Substitutions in an antibody Fv directed at an archaeal regulator protein

The target was the lineage-specific thermal regulator protein from Euryarchaeota.

Target sequence: MPLERLKKKLTTEVLWIYILSLLSRKSMYAYEVKAEIEKNFSFAPARITSYIVLYNLEKGGYVTSEWEDSENGRPNRKYYIITDSGKKLLKEGKSFINLVVSKIG

Starting Fv, with its heavy and light chains each numbered sequentially: VH: QVQLVQSGAEVKKPGASVKVSCKASGYTFTDFPINWMRQAPGQGLEWMGWIMPVIRYTKYADKFQGRVTFTLDTSISTAYMELSRLRSDDTAVYYCARDGPTNFGLAYWGQGTLVTVSS VL: DVVMTQSPLSLPVTLGQPASISCRSSQSVLDAAGNSQLHWYLQKPGQSPQLLIYKASKRASGVPDRFSGSGSGTDFTLKISRVEAEDVGVYYCMQSLHEPNTFGQGTKLEIK

Computed backbone of the complex, before any changes:
């Protein structure tokens, strides 16, 4: 119970740091995020959560979006790019996590 | 060309419900939230909330929580707003609108739907 | 909720003269990237609102260059360099950083 709650609090409830980590490596479409989190971080967020977090990150200016031109009959797709403020937020978040771990011992 | 076409004017009695439709064309319906606003006669604009079609997620302004429901029919690219327990002060023009391609300015608006609530 | 306060609420203007509308927010609408999430709309008589300016200063597609926006954070201005008859209507500012999105009260522009 306590360890399971800790895992939830540090993964799904702070999904934004994992999304920013992925976007610091490369731009992504919203539909890729769930699978990339599973692949890179070994937990499965709800699809709905990934879309909402991306929406809120864009509203706050931590990511931006662009549209890719259609090719070969594919519809245009919106992809997300981390901003400089998003990179700063990611760095601050990682520093805070490291501090907490060091204080706990 | 992005267009939002709304259903026609409605006259309702107090206590009834109304359902306004907003049919989208000229873009992929699931790519953008649909926002809903209203404007009472001679008054300003009031934001009611939004729905994100790709995940069917809704956000309602606190004032309307419990009385408004946003729904979708993605097969016909249509959003719906239902307002229940109507009062005379719900008389307004109701609008749907969509964000710009990469910004949160409401760039595309429906033509509006007048809902009149009277005895 | 963020309160958006417009001034003036009524703006009679002589054709060909400049016009200026102020919008003040009760909280900053500056996002982390340095953009002000403040937008301007014109609602002409009997019509839906139309977007004029987004992110405080960026002109929407098809909007004449006599319209310009300025300001950052909490204080914003919409300017019309030379008012034309087609500019008659009610102007609204709206912020989109803090939910709920909120509109100013409107400024009714009339030709005197």
């Amino acid at each position: 119970m306590p360890l399971e709650r800790l895992k939830k609090k540090l993964t799904t409830e702070v999904l934004w740091i994992y999304i920013l980590s992925l976007l610091s490596r490369k731009s992504m479409y919203a539909y890729e995020v769930k699978a990339e989190i599973e692949k890179n971080f070994s937990f499965a967020p709800a699809r709905i959560t990934s879309y909402i977090v991306l929406y809120n990150l864009e509203k706050g200016g931590y990511v931006t979006s662009e549209w890719e031109d259609s090719e070969n009959g594919r519809p245009n797709r919106k992809y997300y790019i981390i901003t400089d403020s998003g990179k700063k937020l990611l760095k601050e978040g990682k520093s805070f996590i490291n501090l907490v771990v060091s204080k706990i011992g | 060309q992005v267009q939002l076409v709304q259903s026609g004017a409605e006259v309702k009695k107090p206590g009834a419900s109304v359902k306004v439709s907003c049919k989208a064309s000229g873009y992929t319906f699931t790519d953008f939230p649909i926002n809903w606003m209203r404007q009472a006669p001679g008054q300003g604009l009031e934001w009611m909330g939004w729905i994100m079609p790709v995940i069917r997620y809704t956000k309602y302004a606190d004032k309307f929580q419990g009385r408004v429901t946003f729904t979708l029919d993605t097969s016909i690219s249509t959003a719906y707003m239902e307002l229940s327990r109507l009062r005379s002060d719900d008389t307004a023009v109701y609008y749907c609108a969509r964000d710009g391609p990469t910004n949160f300015g409401l760039a595309y608006w429906g033509q509006g739907t007048l809902v009149t609530v009277s005895s | 909720d963020v309160v958006m306060t417009q001034s003036p609420l009524s703006l009679p203007v002589t054709l060909g003269q400049p016009a200026s509308i102020s919008c003040r927010s009760s909280q900053s609408v500056l996002d982390a990237a340095g953009n002000s999430q403040l937008h301007w709309y014109l609602q002409k008589p009997g019509q839906s609102p139309q977007l004029l300016i987004y992110k405080a200063s960026k002109r929407a597609s098809g909007v004449p260059d006599r319209f310009s926006g300025s300001g950052s954070g909490t204080d914003f201005t919409l300017k019309i360099s030379r008012v034309e008859a087609e500019d008659v209507g009610v102007y609204y500012c709206m912020q989109s950083l803090h939910e709920p999105n909120t509109f100013g009260q409107g400024t009714k522009l009339e030709i005197k």

All structures and effects on binding described here were computed, and none was measured.

1. Heavy D31→W + W50→F + M52→F + F104→Y was predicted to be strongly affinity-reducing. In the starting Fv, heavy D31 lay against target W67, while the other three residues met target Y55, with heavy F104 also reaching target E58 and K59. The mutant could not be placed reliably on the target, and no single substitution could be blamed. The starting Fv remained the working design.

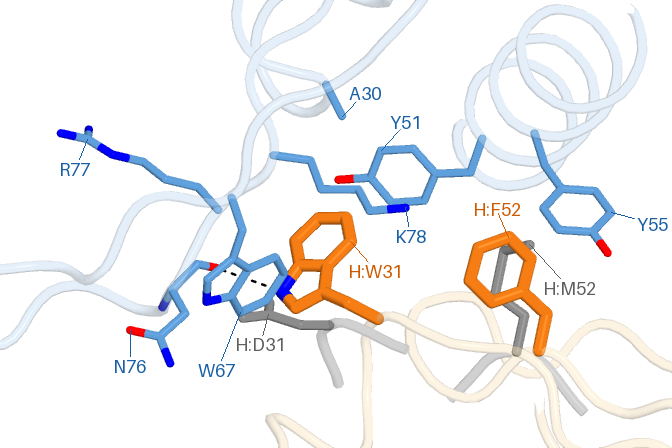
Heavy D31→W + M52→F near target Y51, Y55 and W67, with old side chains in gray, new ones in orange and target residues in blue. Dashes in these pictures mark polar contacts in a single prediction; the discussion ignores those that don't recur across predictions.

2. The predicted effect of heavy P101→R + G105→A was to strengthen binding. Heavy R101 kept the proline's backbone hydrogen bond to target W67, and added packing against that tryptophan and a salt bridge to target D69. Heavy position 105 made no steady contact before or after. Arginine's long, positively charged side chain was thus the likelier contributor, although it was not tested alone. Both substitutions entered the working design.

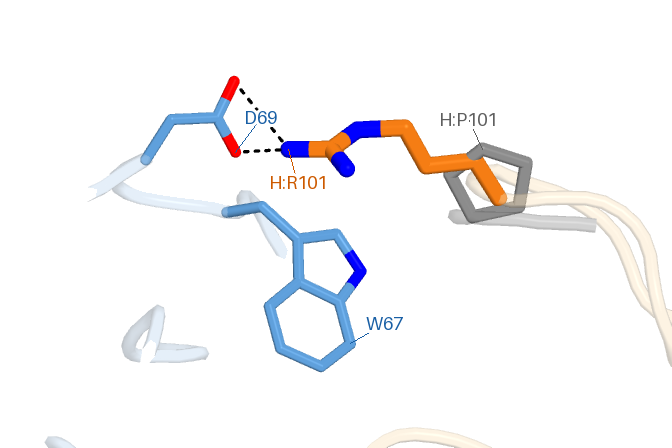
Heavy P101→R beside target W67 and D69.

3. The mutant bearing heavy I55→A was predicted to perform much like the working design. Alanine still touched target I48 and I52 but no longer reached Y51, and light S96 lost its backbone hydrogen bond to target K59. Target Y55 gained packing from heavy P33 and a hydrogen bond from heavy D99, which may have compensated. The substitution was not kept.

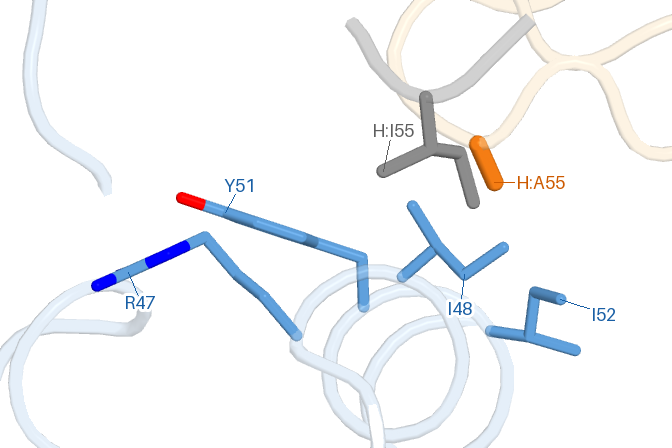
Heavy I55→A among target R47, I48, Y51 and I52.

4. When heavy T102→S + heavy F104→H + light A33→L + light N101→Y was introduced, predicted binding declined sharply. Light L33 added contact with target T83, and light Y101 formed hydrogen bonds to target Y55 and K59. Heavy S102 found no steady partner, however, and heavy H104 only grazed target Y55 and E58. Losing the phenylalanine's packing may have outweighed the new contacts. The set was discarded.

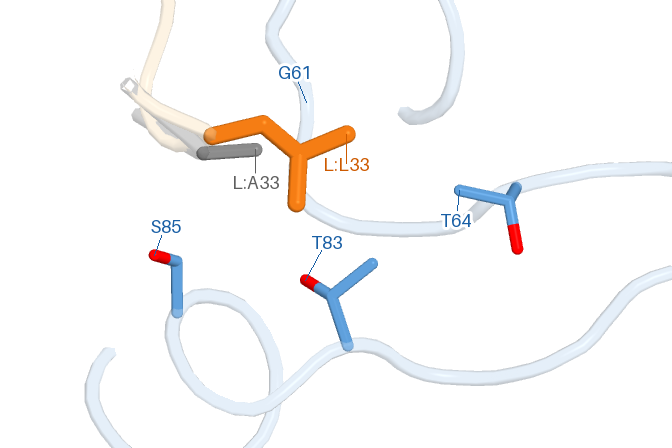
Light A33→L near target G61, T83 and S85.

5. Predicted affinity after heavy F104→N was greatly reduced. Phenylalanine had rested against target Y55, E58 and K59, whereas the mutant had no dependable bound structure. A small polar amide probably could not replace a ring lying against a tyrosine and the aliphatic stems of charged residues. Heavy F104 stayed.

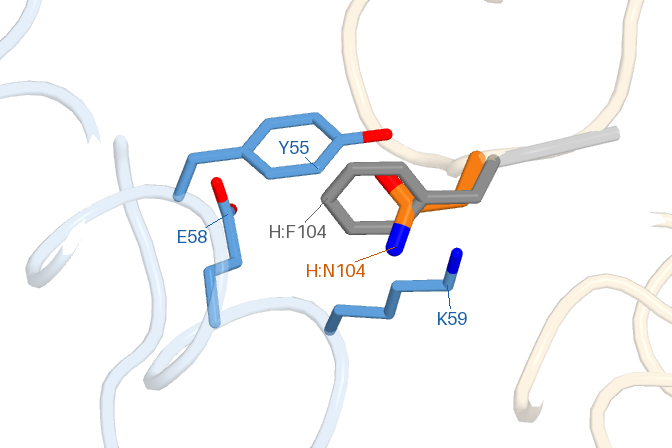
Heavy F104→N with target Y55, E58 and K59.

6. The interface formed with heavy F104→R was computed to be worse than that of the working design. Arginine still lay against target Y55 and made a salt bridge to E58, but target K59 lost both this position's packing and its hydrogen bond from light S96. The new charge pair apparently did not repay the loss of the ring, and arginine was not adopted.

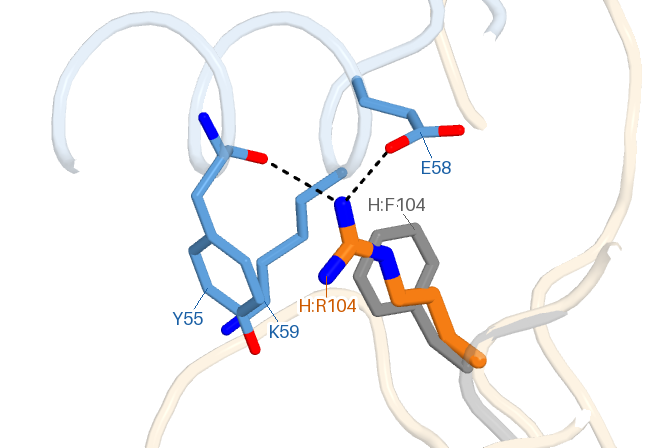
Heavy F104→R with target Y55, E58 and K59.

7. Heavy F32→Y + light L97→I was classed as affinity-reducing in the prediction. Heavy Y32 met target W67 as phenylalanine had. Light I97 kept a faint contact with target K59 but lost one with G60, while light D31 gained contact with target G61. These small shifts did not explain the decline. Neither substitution was retained.

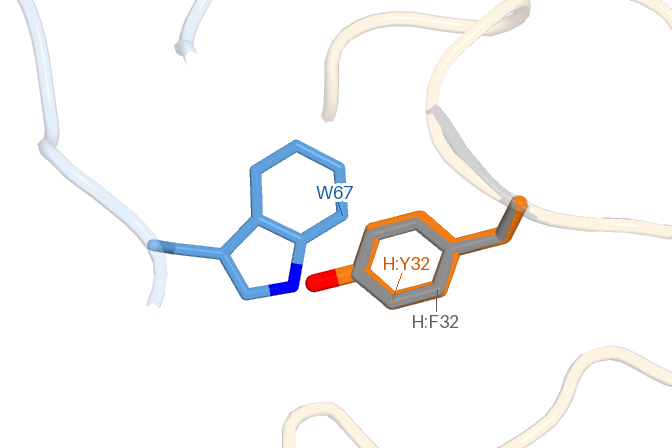
Heavy F32→Y beside target W67.

8. The modelled effect of heavy T30→E + heavy R101→Y + light A32→G + light A33→L was to weaken binding severely. No trustworthy bound arrangement emerged. Tyrosine could not supply heavy R101's salt bridge to target D69, and glycine removed the methyl group of light A32, a residue that had touched target Y62. Either loss might have mattered, but their effects were not separated. The working design was unchanged.

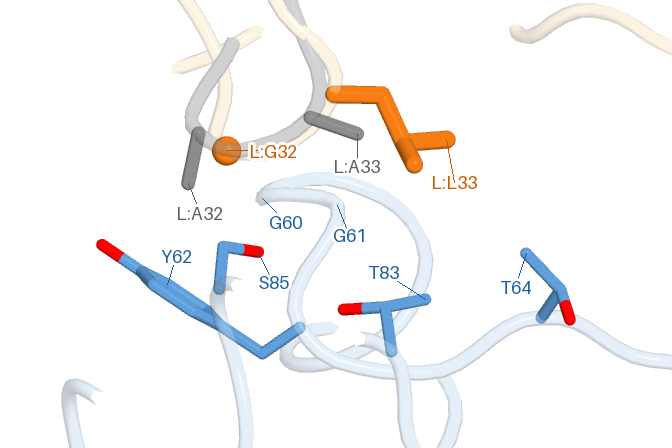
Light A32→G + A33→L near target G60, G61 and Y62.

9. The mutant bearing heavy W50→V was predicted to underperform the working design. Tryptophan had lain against target Y55, whereas valine made no lasting contact with the target. The short, branched side chain presumably could not span the distance covered by the indole, so tryptophan was retained.

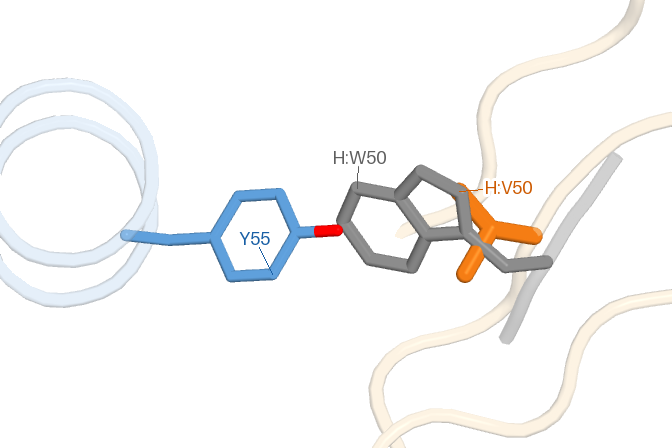
Heavy W50→V beside target Y55.

10. When heavy D31→A + heavy F104→I + light S96→K + light E99→S was introduced, computed binding fell steeply. Heavy A31 still touched target W67, but heavy I104 held no steady contact. Target K59 also lost its hydrogen bond from light S96 and its salt bridge with light E99, and now had a lysine nearby. Stripping its partners while adding a like charge plausibly contributed. None of these substitutions was kept.

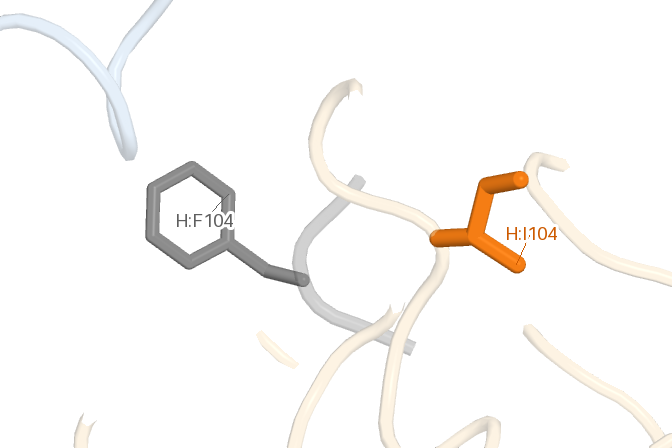
Heavy F104→I, with the old binder superimposed on the new pose and no target residue near enough to draw.

11. Expected affinity after light A32→I was far lower. Alanine had touched target Y62 while its backbone formed a hydrogen bond with the backbone of target G60. The mutant could not be positioned with confidence. Such a close approach of two main chains probably left little room for a bulky, branched residue, and alanine stayed.

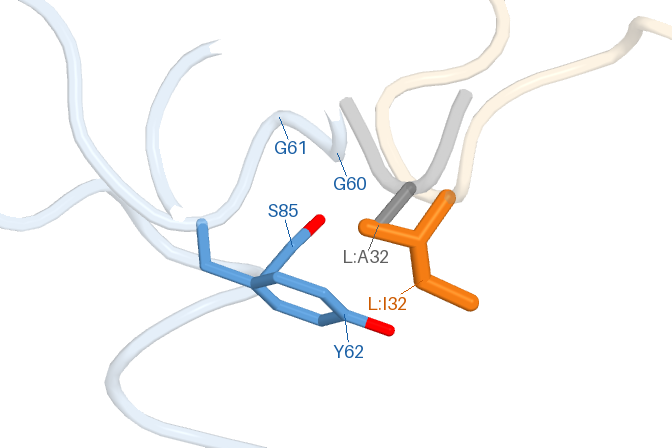
Light A32→I near target G60, G61, Y62 and S85.

12. The interface with heavy V54→I + F104→H was predicted to be poorer than the working design's. Heavy I54 touched target Y51 just as valine had. Heavy H104 kept contact with target Y55 but gave up E58 and K59, and the hydrogen bond from light S96 to that lysine disappeared. The smaller, more polar ring was the likelier cause. The pair was set aside.

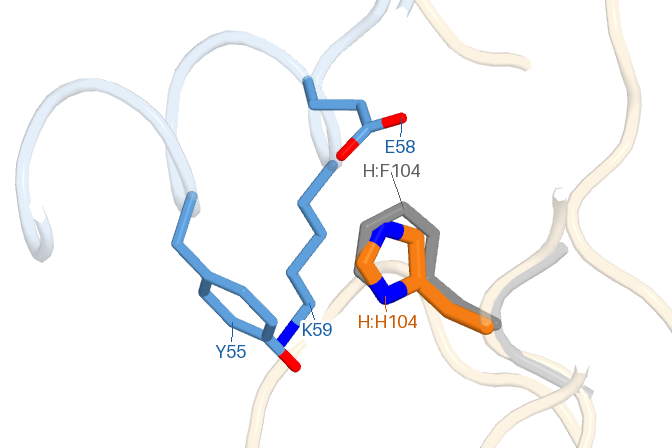
Heavy F104→H with target Y55, E58 and K59.

13. Heavy I55→F + R101→W was computed to be strongly affinity-reducing. Heavy F55 traded contact with target I52 for R47 while keeping I48 and Y51. Heavy W101 preserved the backbone hydrogen bond to target W67 but lost both the packing there and the salt bridge to target D69. Aromatic bulk seemed a poor exchange at one or both sites, and neither substitution was carried forward.

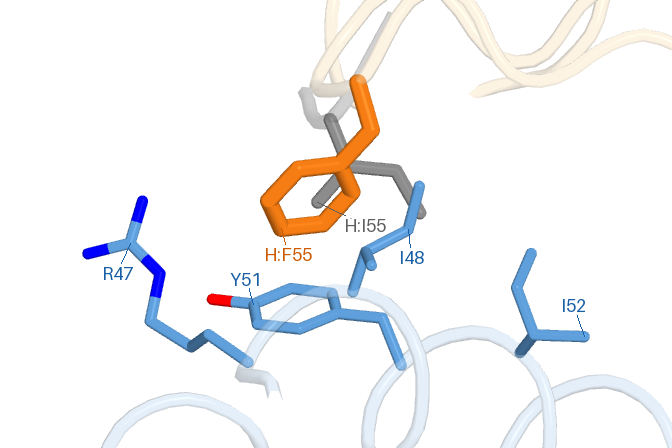
Heavy I55→F among target R47, I48, Y51 and I52.

14. What heavy T102→S did in the prediction was strengthen binding. Threonine had made no steady contact, whereas serine formed hydrogen bonds with target S65, including its backbone. Removing the methyl group may have freed the hydroxyl to turn toward the target. That apparently depended on context, since the same serine had found no partner in mutant 4. The gain came despite loss of the light S96 bond to target K59, and heavy S102 joined the working design.

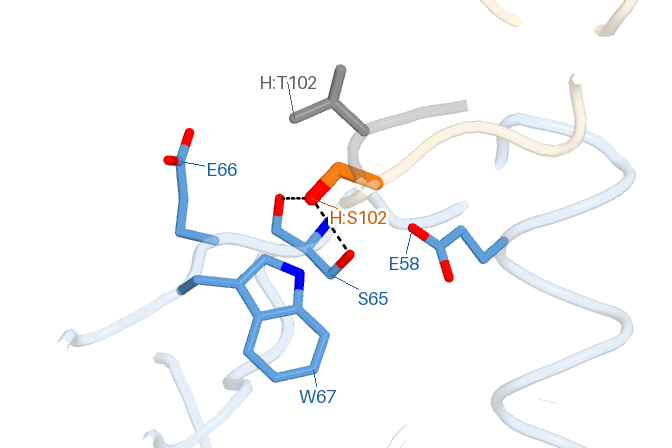
Heavy T102→S near target E58, S65, E66 and W67.

15. The mutant bearing heavy L106→F was expected to bind about as well as the working design. Neither side chain engaged the target steadily. Elsewhere, heavy S102 gained a hydrogen bond to target W67 and heavy Y57 lost contact with target I48, changes that may have cancelled out. The working design stayed as it was.

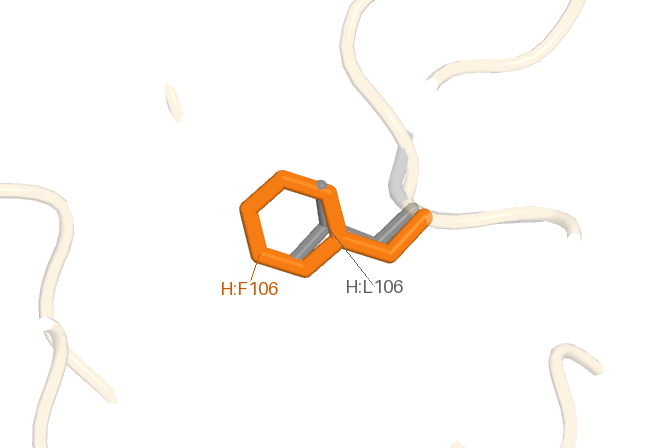
Heavy L106→F, with no target residue near enough to draw.

16. When heavy P53→V + heavy V54→I + heavy L106→F + light L97→Y was introduced, predicted binding improved. The substituted positions kept their roles: heavy I54 met target Y51, light Y97 brushed target K59 and G60, and the other two had no stable contact. Heavy M52 newly reached target Y51, and the shifts at heavy S102 and Y57 seen in mutant 15 recurred. The benefit may have been indirect and could not be assigned to one substitution. All four entered the working design.

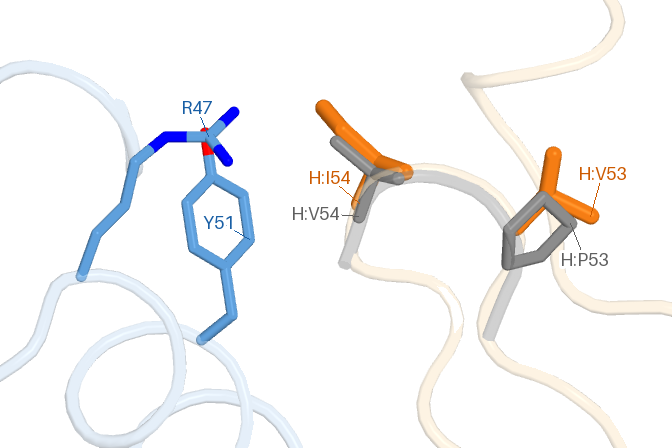
Heavy P53→V + V54→I near target R47 and Y51.

17. Modelled affinity after heavy D31→T + R101→M + S102→Y + F104→R was greatly reduced. Heavy T31, M101 and Y102 all lay against target W67, but the salt bridge to target D69 and the serine's hydrogen bonds were gone. Heavy R104 again paired with target E58 without packing against K59, and heavy I55 lost target I52. New backbone hydrogen bonds from the light chain to target K59 and S85 evidently did not compensate, and the set was dropped.

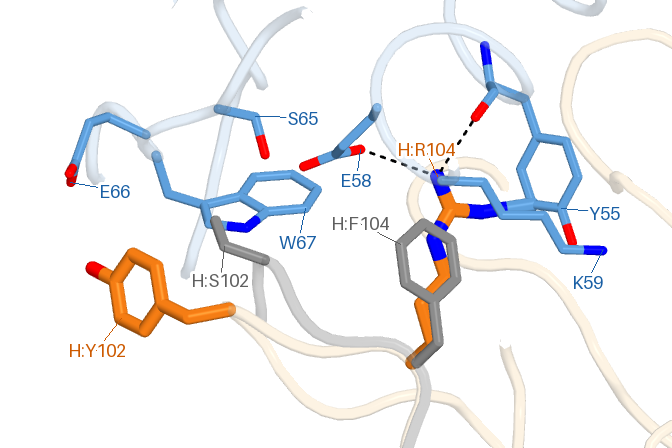
Heavy S102→Y + F104→R near target Y55, E58, K59, S65 and W67.

The best design overall was mutant 16, which carried heavy P53→V + V54→I + P101→R + T102→S + G105→A + L106→F together with light L97→Y. It was predicted to bind far better than the starting Fv, and its interface was modelled with confidence.

Final sequence: VH: QVQLVQSGAEVKKPGASVKVSCKASGYTFTDFPINWMRQAPGQGLEWMGWIMVIIRYTKYADKFQGRVTFTLDTSISTAYMELSRLRSDDTAVYYCARDGRSNFAFAYWGQGTLVTVSS VL: DVVMTQSPLSLPVTLGQPASISCRSSQSVLDAAGNSQLHWYLQKPGQSPQLLIYKASKRASGVPDRFSGSGSGTDFTLKISRVEAEDVGVYYCMQSYHEPNTFGQGTKLEIK

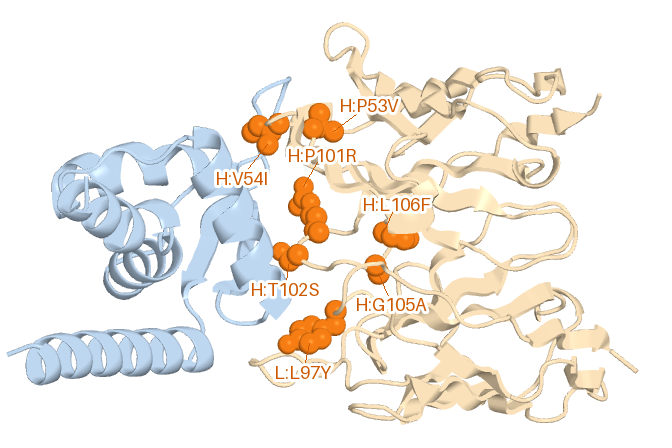
The final complex, with the target in pale blue, the binder in pale orange and side chains that differ from the start as orange spheres.

The predictions favored aromatic packing around target Y55, supplied by tryptophan at heavy 50 and phenylalanine at heavy 104, which also covered target E58 and K59. Every mutant that replaced this phenylalanine fared worse. Hydrophobic residues at heavy 52, 54, 55 and 57 covered the helical patch of target I48, Y51 and I52, although alanine was tolerated at heavy 55.

Along target S65, W67 and D69, the predictions favored well-placed polar groups: a small hydroxyl at heavy 102 and, probably, arginine at heavy 101, with heavy D31 and F32 also resting against the tryptophan. At the target loop from G60 to Y62, they favored a small alanine at light 32 that let the backbones meet. The changes to avoid were shrinking heavy 50, replacing heavy F104 even for a salt bridge, adding branched bulk at light 32 and, on the evidence of combined substitutions only, exchanging the polar side chains at heavy 101 and 102 for aromatic or nonpolar ones.